# Fitting a minibinder to PyrR

The surface we are looking at belongs to the bifunctional protein PyrR from a Myxococcales bacterium. It consists of an exposed strand, the loops around it and a nearby helical patch, all covered by a 65-residue minibinder.

Here is the target: MQLVNERILIDATALGRVVRRMAVETIEKSEGLDNLVLVGIHTGGVHLCERIANAIEEVEGERPNSGRIDITLYRDDAFLGLPRPVIGETRIPNDSIAGKTVVLVDDVLFTGRTVRAALNALLDFGRPSKILLAVLVDRGRRELPVQADIVGYNVTTGPMHVVEAELKESGGTDQVVLYKRRTDAQEGGA

And here is the starting binder: HERPWDYEQLIYLPPSATRAEAERARERLLAAARRNHPGYDVEVEVLELPEGYGLRARLRRREPQ

Co-folded model of the target and the binder:
């Protein structure tokens, strides 16, 4: 199976502006920086989370507390095709999440299953007063009743689509790309 | 004799976390991992790190008999 680039949803120039807008929205929805904790969902949300934290620091003069969670232990799907060993990391912020407004950060919102696992993981480390969700892209096609509070880009996708946030931190070119899968029948066409 | 693990996660708790809080987190994480990955052997242990307590979770697929 291979992926064909169908469309660039956010190019490198636009990505910076989208992240800054998300940072401003995050500030507006917070009850003050002291009460705000950002938590990036490993892997895709971690880099975005750090960029949002940087943008908040630029606007507010102070960096919000941030952490990360790896939700693998809370997922209910198998570890298919992964080489060994797979190493994950969770880092709970310095000030704990108890009583705070936590903003979960992920790159792409799809079925909502990642968010469900992230909520379970987060709540095992404390009880926030509020949890908000920020995503760079909402691609639709939900399988759970989950919605983001802050969205960078909305797109409607089909069953053969894949959305990838290809950030420089992960070796990409700072683009968000809509790909389409080619089936075995399409690949074998001649 | 010990089989290699398929997955490991390091968890860094807040510096203010006590040993008791770390043990409760260990227990919750162990239960969650067993519930979500019933075909795996699961180990979770408390670590003493320079900055405070942490956890190490390890998962290994059970081999067929």
């Amino acid at each position: 199976m291979q992926l064909v680039n169908e469309r660039i949803l956010i190019d490198a120039t636009a990505l910076g502006r989208v992240v800054r807008r998300m940072a401003v929205e995050t500030i507006e929805k917070s009850e003050g920086l002291d009460n705000l904790v950002l938590v990036g969902i490993h892997t895709g949300g971690v880099h975005l989370c750090e960029r949002i934290a940087n943008a908040i620091e630029e606007v507010e003069g102070e960096r919000p507390n941030s952490g990360r969670i790896d939700i693998t232990l809370y997922r209910d799907d198998a570890f298919l095709g992964l080489p060994r060993p797979v190493i994950g990391e969770t880092r709970i912020p310095n000030d704990s999440i108890a009583g705070k407004t936590v903003v979960l950060v992920d790159d792409v919102l799809f079925t909502g299953r990642t968010v469900r696992a992230a909520l379970n993981a987060l709540l095992d480390f404390g009880r926030p007063s509020k949890i908000l969700l920020a995503v760079l892209v909402d691609r639709g096609r939900r399988e759970l009743p989950v919605q983001a509070d802050i969205v960078g880009y909305n797109v409607t996708t089909g069953p053969m689509h894949v959305v990838e946030a290809e950030l420089k931190e992960s070796g990409g070119t700072d683009q968000v790309v809509l790909y389409k899968r080619r089936t075995d029948a399409q690949e074998g066409g001649a | 004799h010990e089989r290699p693990w398929d997955y490991e996660q390091l968890i860094y708790l807040p510096p203010s976390a006590t040993r008791a809080e770390a043990e409760r987190a260990r227990e919750r994480l162990l239960a969650a991992a067993r519930r979500n990955h019933p075909g795996y052997d699961v180990e979770v242990e408390v670590l003493e790190l320079p900055e405070g307590y942490g956890l190490r979770a390890r998962l290994r697929r059970r081999e067929p008999q």

The binder's first strand pairs with the target's backbone from V86 to I92. Its first helix lies across target L73, Y74 and D124. Every structure and outcome here is computed, and none is measured. Each trial makes replacements in the binder and is compared with the incumbent, the best design so far.

## Trial 1: Y40K

The Y40K variant is predicted to be roughly neutral for affinity. On the binder's second strand, tyrosine rests against target F79, while lysine meets L80 instead. Binder H37 and L59 also lose touch with F79, which suggests that these loop contacts are negotiable. The starting design remains the incumbent.

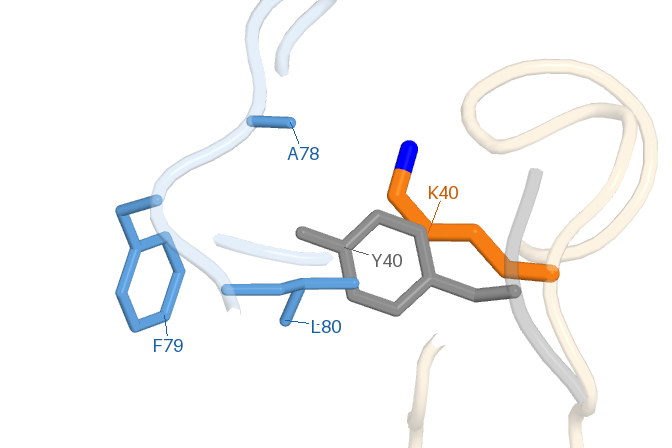
Y40K near target A78, F79 and L80, with the old side chain gray, the new one orange and target residues blue. Dashes in these pictures mark polar contacts in a single prediction; the text counts only contacts that most of the models share.

## Trial 2: H37F

Predicted affinity after H37F improves. In the loop following the binder's helix, histidine hydrogen-bonds to the backbone of target T72 and R75 and touches L73 and F79. Phenylalanine gives up those bonds and nestles among T72, L73, A78 and L82. Binder Y40 also reaches L82, as contacts with F79 fall away. A nonpolar ring plausibly suits this largely greasy pocket better, and we carry H37F forward.

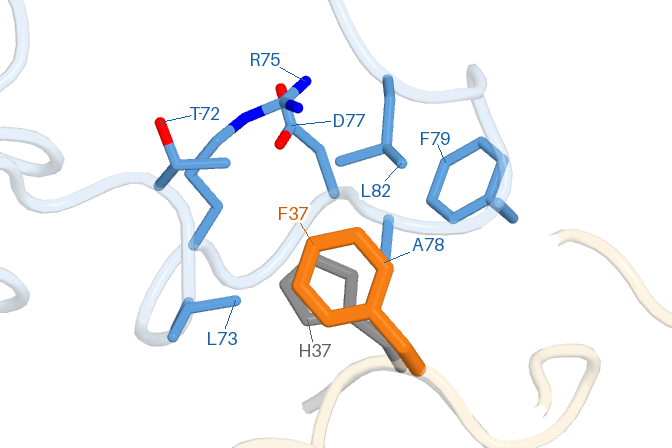
H37F among target T72, L73, R75, A78, F79 and L82.

## Trial 3: D6P

The computed outcome of D6P is a loss in engagement. At the start of the binder's first strand, aspartate only grazes target L82, R84 and V86. Proline meets P85 and makes a backbone hydrogen bond with V86, and salt bridges appear elsewhere. But binder Y12 loses its backbone bond to target I92, Y7 leaves G88, and P14 leaves S96. Perhaps the rigid proline disturbs the pairing farther along. The incumbent stays.

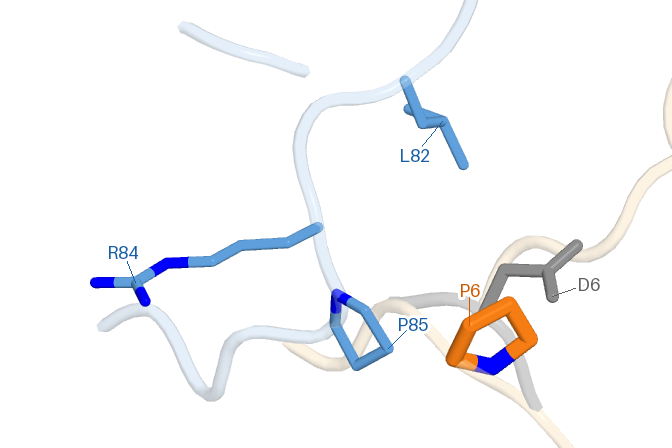
D6P beside target L82, R84 and P85.

## Trial 4: L10E and L59P

Under L10E and L59P, the interface is expected to become much weaker, and no reliable pose emerges. Binder L10 pairs through its backbone with target G88 and T90, while L59, on the third strand, touches target L73. Proline inside a strand could damage the fold, but we cannot separate the two replacements. Neither is kept.

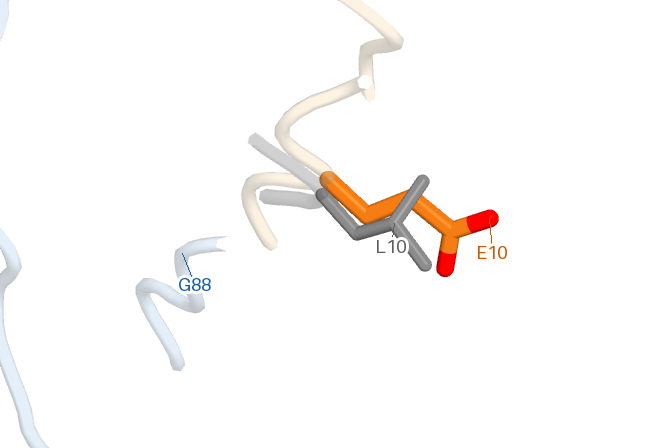
L10E near target G88, laid onto the incumbent's pose.

## Trial 5: Y7P

Y7P appears to impair predicted binding severely, leaving the binder's position uncertain. This first-strand tyrosine hydrogen-bonds to target D70 and lies against T72, L73, L82, V86 and G88. Proline removes both the aromatic ring and its hydroxyl, and constrains the backbone too. Any of these could matter, and we keep tyrosine.

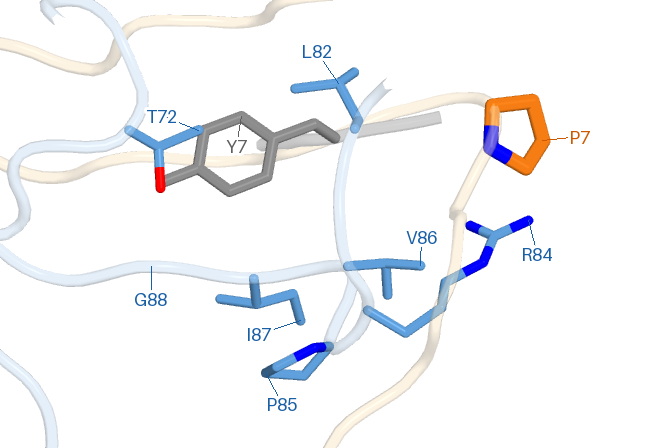
Y7P overlaid on the incumbent's pose, near target T72, L82, V86 and G88.

## Trial 6: Y7F

Carrying Y7F, the binder is expected to attach far less firmly, again without a dependable pose. Notice how little changes: the ring remains and only the hydroxyl goes. We can infer that the hydrogen bond to target D70 matters, and that ring contacts alone are insufficient. Tyrosine stays.

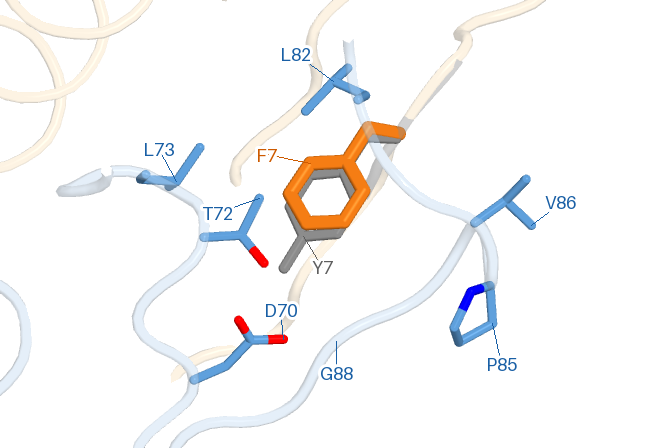
Y7F placed in the incumbent's pose, beside target D70, T72, L73 and V86.

## Trial 7: R28D and F37I

Together, R28D and F37I are predicted to reduce affinity greatly, with no convincing complex. The binder's helical R28 touches target D124 and hydrogen-bonds to its backbone, so aspartate would bring like charges together. Isoleucine at 37 may also fill the pocket by target L73 and L82 less well than a flat ring. Either could be responsible, and both are dropped.

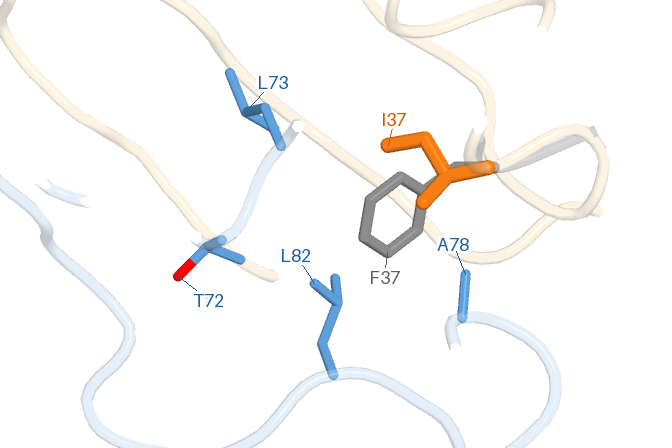
F37I on the incumbent's pose, among target T72, L73, A78 and L82.

## Trial 8: L10Q and I11V

Modelled affinity after L10Q and I11V falls sharply, and the binder finds no settled placement. Binder L10 engages the target strand through backbone atoms, which glutamine also has. Its neighbor I11 touches target T90 and F125, and the shorter valine might leave a gap there. That remains a guess, since both change together. The incumbent holds.

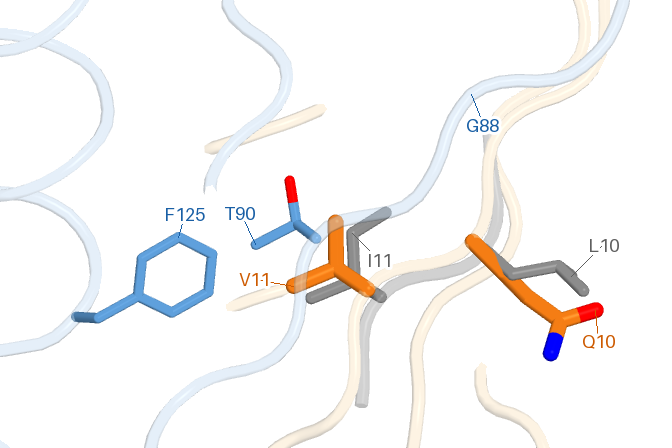
L10Q and I11V superimposed on the incumbent's pose, near target G88, T90 and F125.

## Trial 9: Y7S and N36F

The predicted result of Y7S with N36F is a large loss, without a trustworthy pose. Serine has a hydroxyl but probably cannot reach target D70. At the end of the binder's helix, N36 hydrogen-bonds to the backbone of target L73 and touches Y74, and phenylalanine's side chain cannot make that bond. The result fits the other replacements at 7, though N36F may contribute. We keep neither.

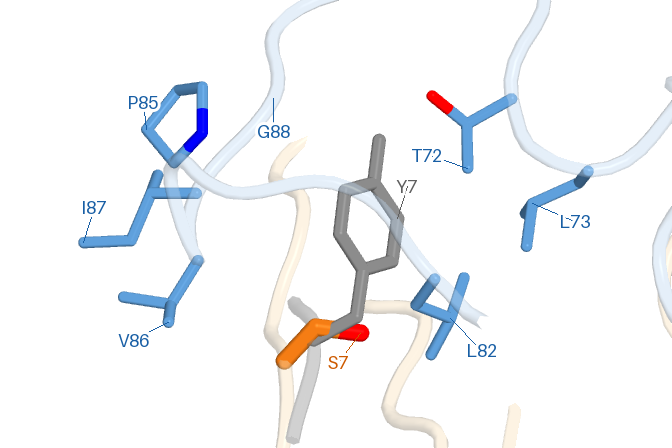
Y7S set onto the incumbent's pose, near target T72, L73, V86 and G88.

## Trial 10: Y12R and F37H

With Y12R and F37H, the modelled interface becomes far weaker and its arrangement unclear. Binder Y12 lies against target E89 and R91 while pairing with the backbone of T90 and I92. F37H simply restores the starting histidine, which does allow a defined complex, so suspicion falls on Y12R. Arginine loses the ring and may be repelled by R91. The incumbent is unchanged.

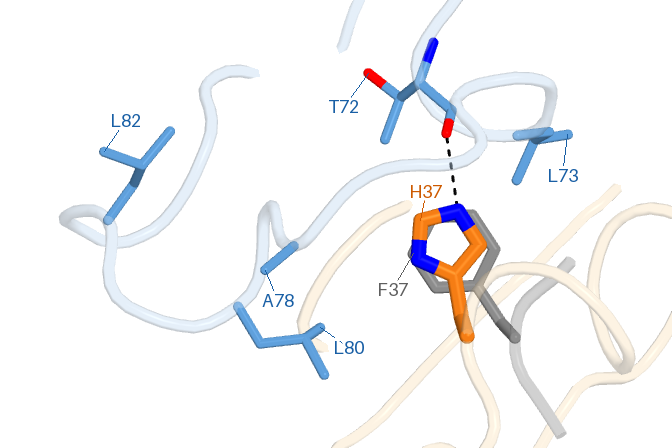
F37H near target T72, L73, A78, L80 and L82.

## Trial 11: Q9E and P14I

Q9E with P14I appears to damage computed binding badly, and no pose is credible. On the binder's first strand, Q9 hydrogen-bonds to target T90 and sits by D70, G88 and E89, an acidic setting for glutamate. Just past the strand, P14 touches target I92 and S96, and isoleucine might loosen that loop. We cannot apportion the loss, and both are discarded.

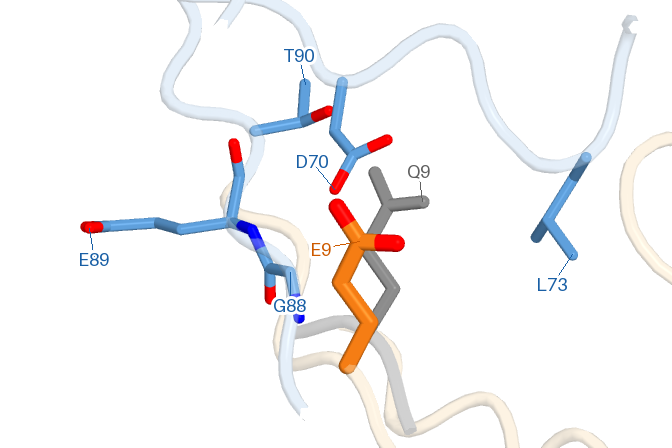
Q9E mapped onto the incumbent's pose, beside target D70, G88, E89 and T90.

## Trial 12: L10K and A25I

Carrying L10K and A25I, the binder is predicted to attach much more firmly. Lysine keeps the backbone bonds to target G88 and T90. On the binder's helix, A25 has no steady target contact, whereas isoleucine reaches F125, which binder I11 and L13 already touch. Meanwhile, binder Y7 loses contact with target L73, and L29 and N36 with Y74. Fuller hydrophobic cover for F125 is an appealing explanation, but neither replacement is tested alone. Both join F37 in the new incumbent.

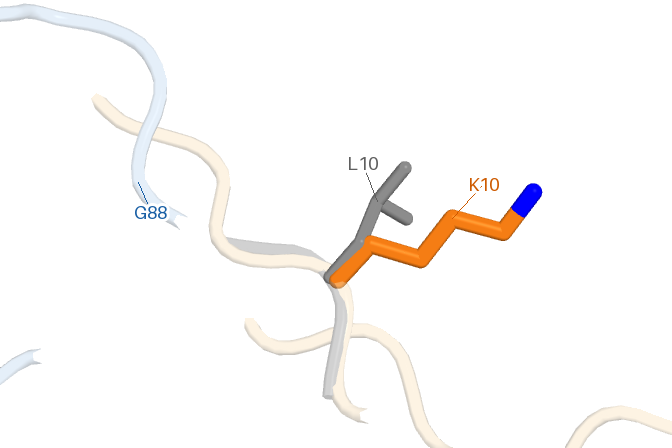
L10K beside target G88.

## Trial 13: E8D

The E8D variant is predicted to lower affinity substantially. Both residues, on the binder's first strand, make backbone bonds with target V86 and G88. Binder Y7 even regains target L73, and Y40 adds contacts at G81 and L82. The contacts do not explain this loss, although aspartate generally favors strands less than glutamate does. We keep E8.

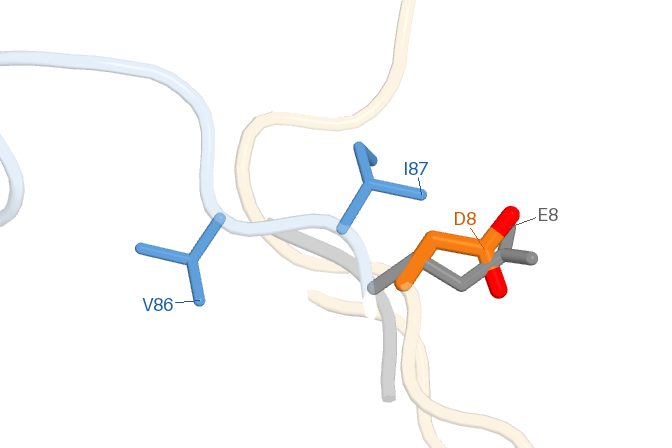
E8D alongside target V86 and I87.

## Trial 14: A32F

Expected affinity after A32F drops steeply. Alanine on the binder's helix touches target Y74, and phenylalanine keeps that contact while extending to N120. Binder L29 regains Y74, but L59 loses target L82. The bulky ring may shift how the helix sits, though the contacts give no clear cause. Alanine stays.

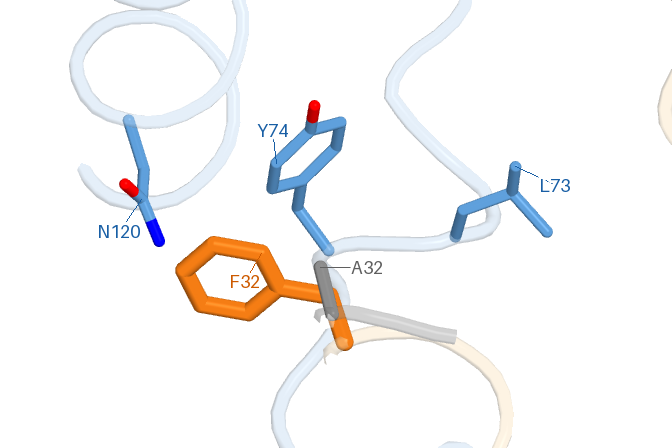
A32F near target L73, Y74 and N120.

## Trial 15: Q9Y and I25L

The modelled outcome of Q9Y with I25L is a major loss. Tyrosine at 9 touches target L73 and G88, giving up glutamine's hydrogen bond to T90 and its contacts with D70 and E89. Leucine at 25 retains target F125 and adds D124, while binder P14 leaves S96. The lost polar contacts are a plausible cause, but I25L could share responsibility. Neither goes forward.

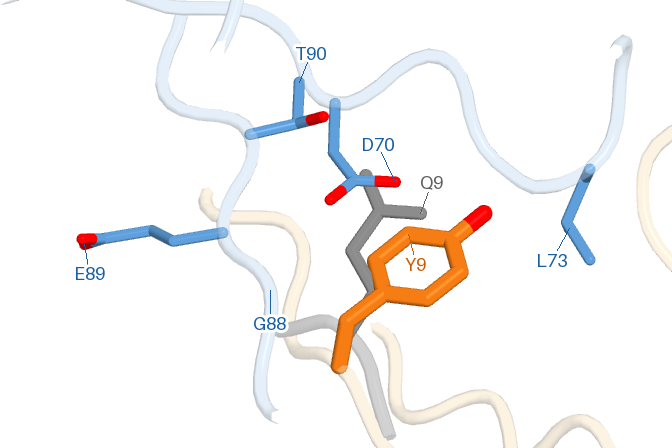
Q9Y among target D70, L73, G88, E89 and T90.

## Trial 16: Q9K and F37Y

Under Q9K and F37Y, the interface is predicted to weaken greatly. Lysine keeps a hydrogen bond to target T90 and adds one to the backbone of D70, but loses E89. Tyrosine preserves phenylalanine's pocket contacts and bonds to the backbone of target T72. Burying a charge or a hydroxyl may cost more than these bonds repay, but the contacts do not settle it. The incumbent remains.

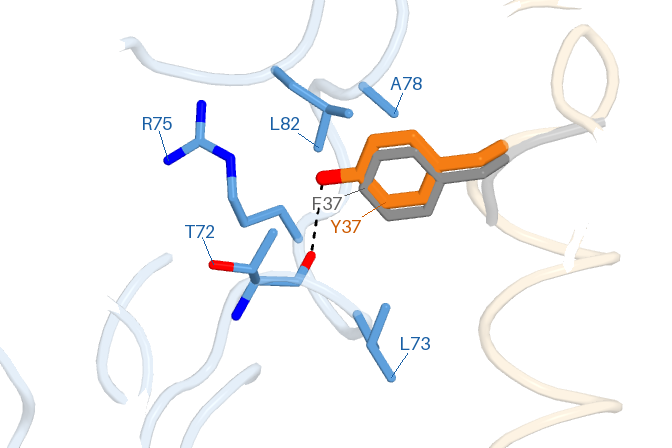
F37Y among target T72, L73, R75, A78 and L82.

## Trial 17: E8F

E8F appears to impair modelled binding heavily. The backbone bonds to target V86 and G88 persist, and binder L29 regains target Y74, so again the contacts offer no explanation. Aspartate keeps the charge and phenylalanine suits strands, so neither property alone seems enough at this position. Glutamate stays.

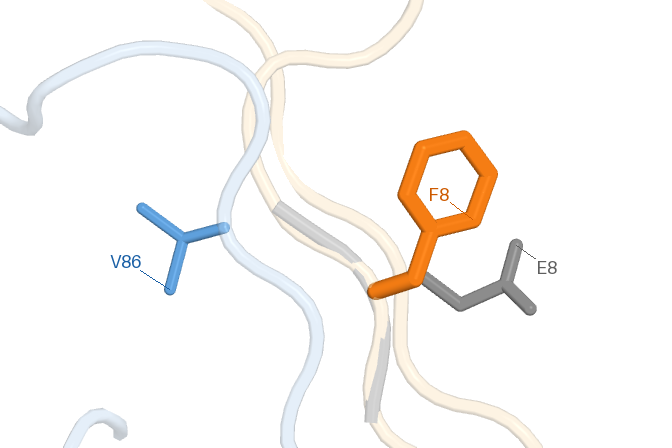
E8F beside target V86.

## What this target wants

The best design is the one from trial 12, combining L10K, A25I and H37F. It is predicted to bind far better than the start, with a confidently modelled interface.

Its sequence is: HERPWDYEQKIYLPPSATRAEAERIRERLLAAARRNFPGYDVEVEVLELPEGYGLRARLRRREPQ

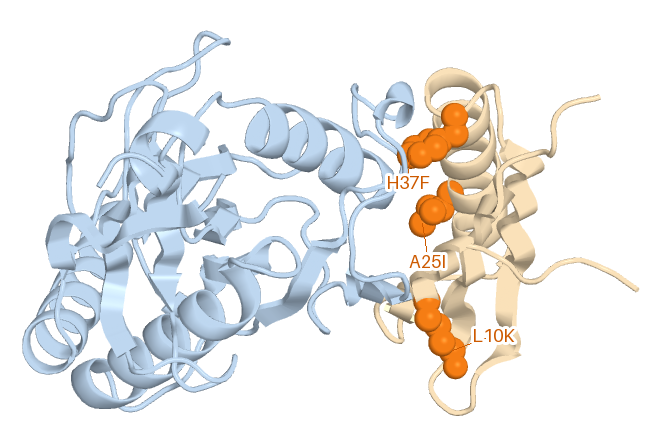
The final complex, with the target pale blue, the binder pale orange and the side chains that differ from the start as orange spheres.

The predictions favor a binder strand that pairs with target V86 through I92, using the backbone of positions 8, 10 and 12. Along it, they prefer tyrosine at 7 to reach target D70, and glutamate at 8 for reasons that remain unclear. Paired replacements give more tentative support to glutamine at 9 by target T90, and tyrosine at 12 over E89 and R91.

On either side of that strand, they favor nonpolar contacts. Binder F37 occupies the pocket formed by target T72, L73, A78 and L82, while I11, L13 and I25 cover F125. Isoleucine at 25 is supported only together with lysine at 10. The helix also offers R28 for a salt bridge with target D124, a small A32 against Y74, and N36 for the backbone of L73.

Binder position 40 tolerates lysine, at least in the starting design. The predictions argue against proline at 6 or 7, losing the hydroxyl at 7, aspartate or phenylalanine at 8, and a bulky ring at 32. They also caution us against trusting added contacts, since several variants gain them and are still predicted to bind worse.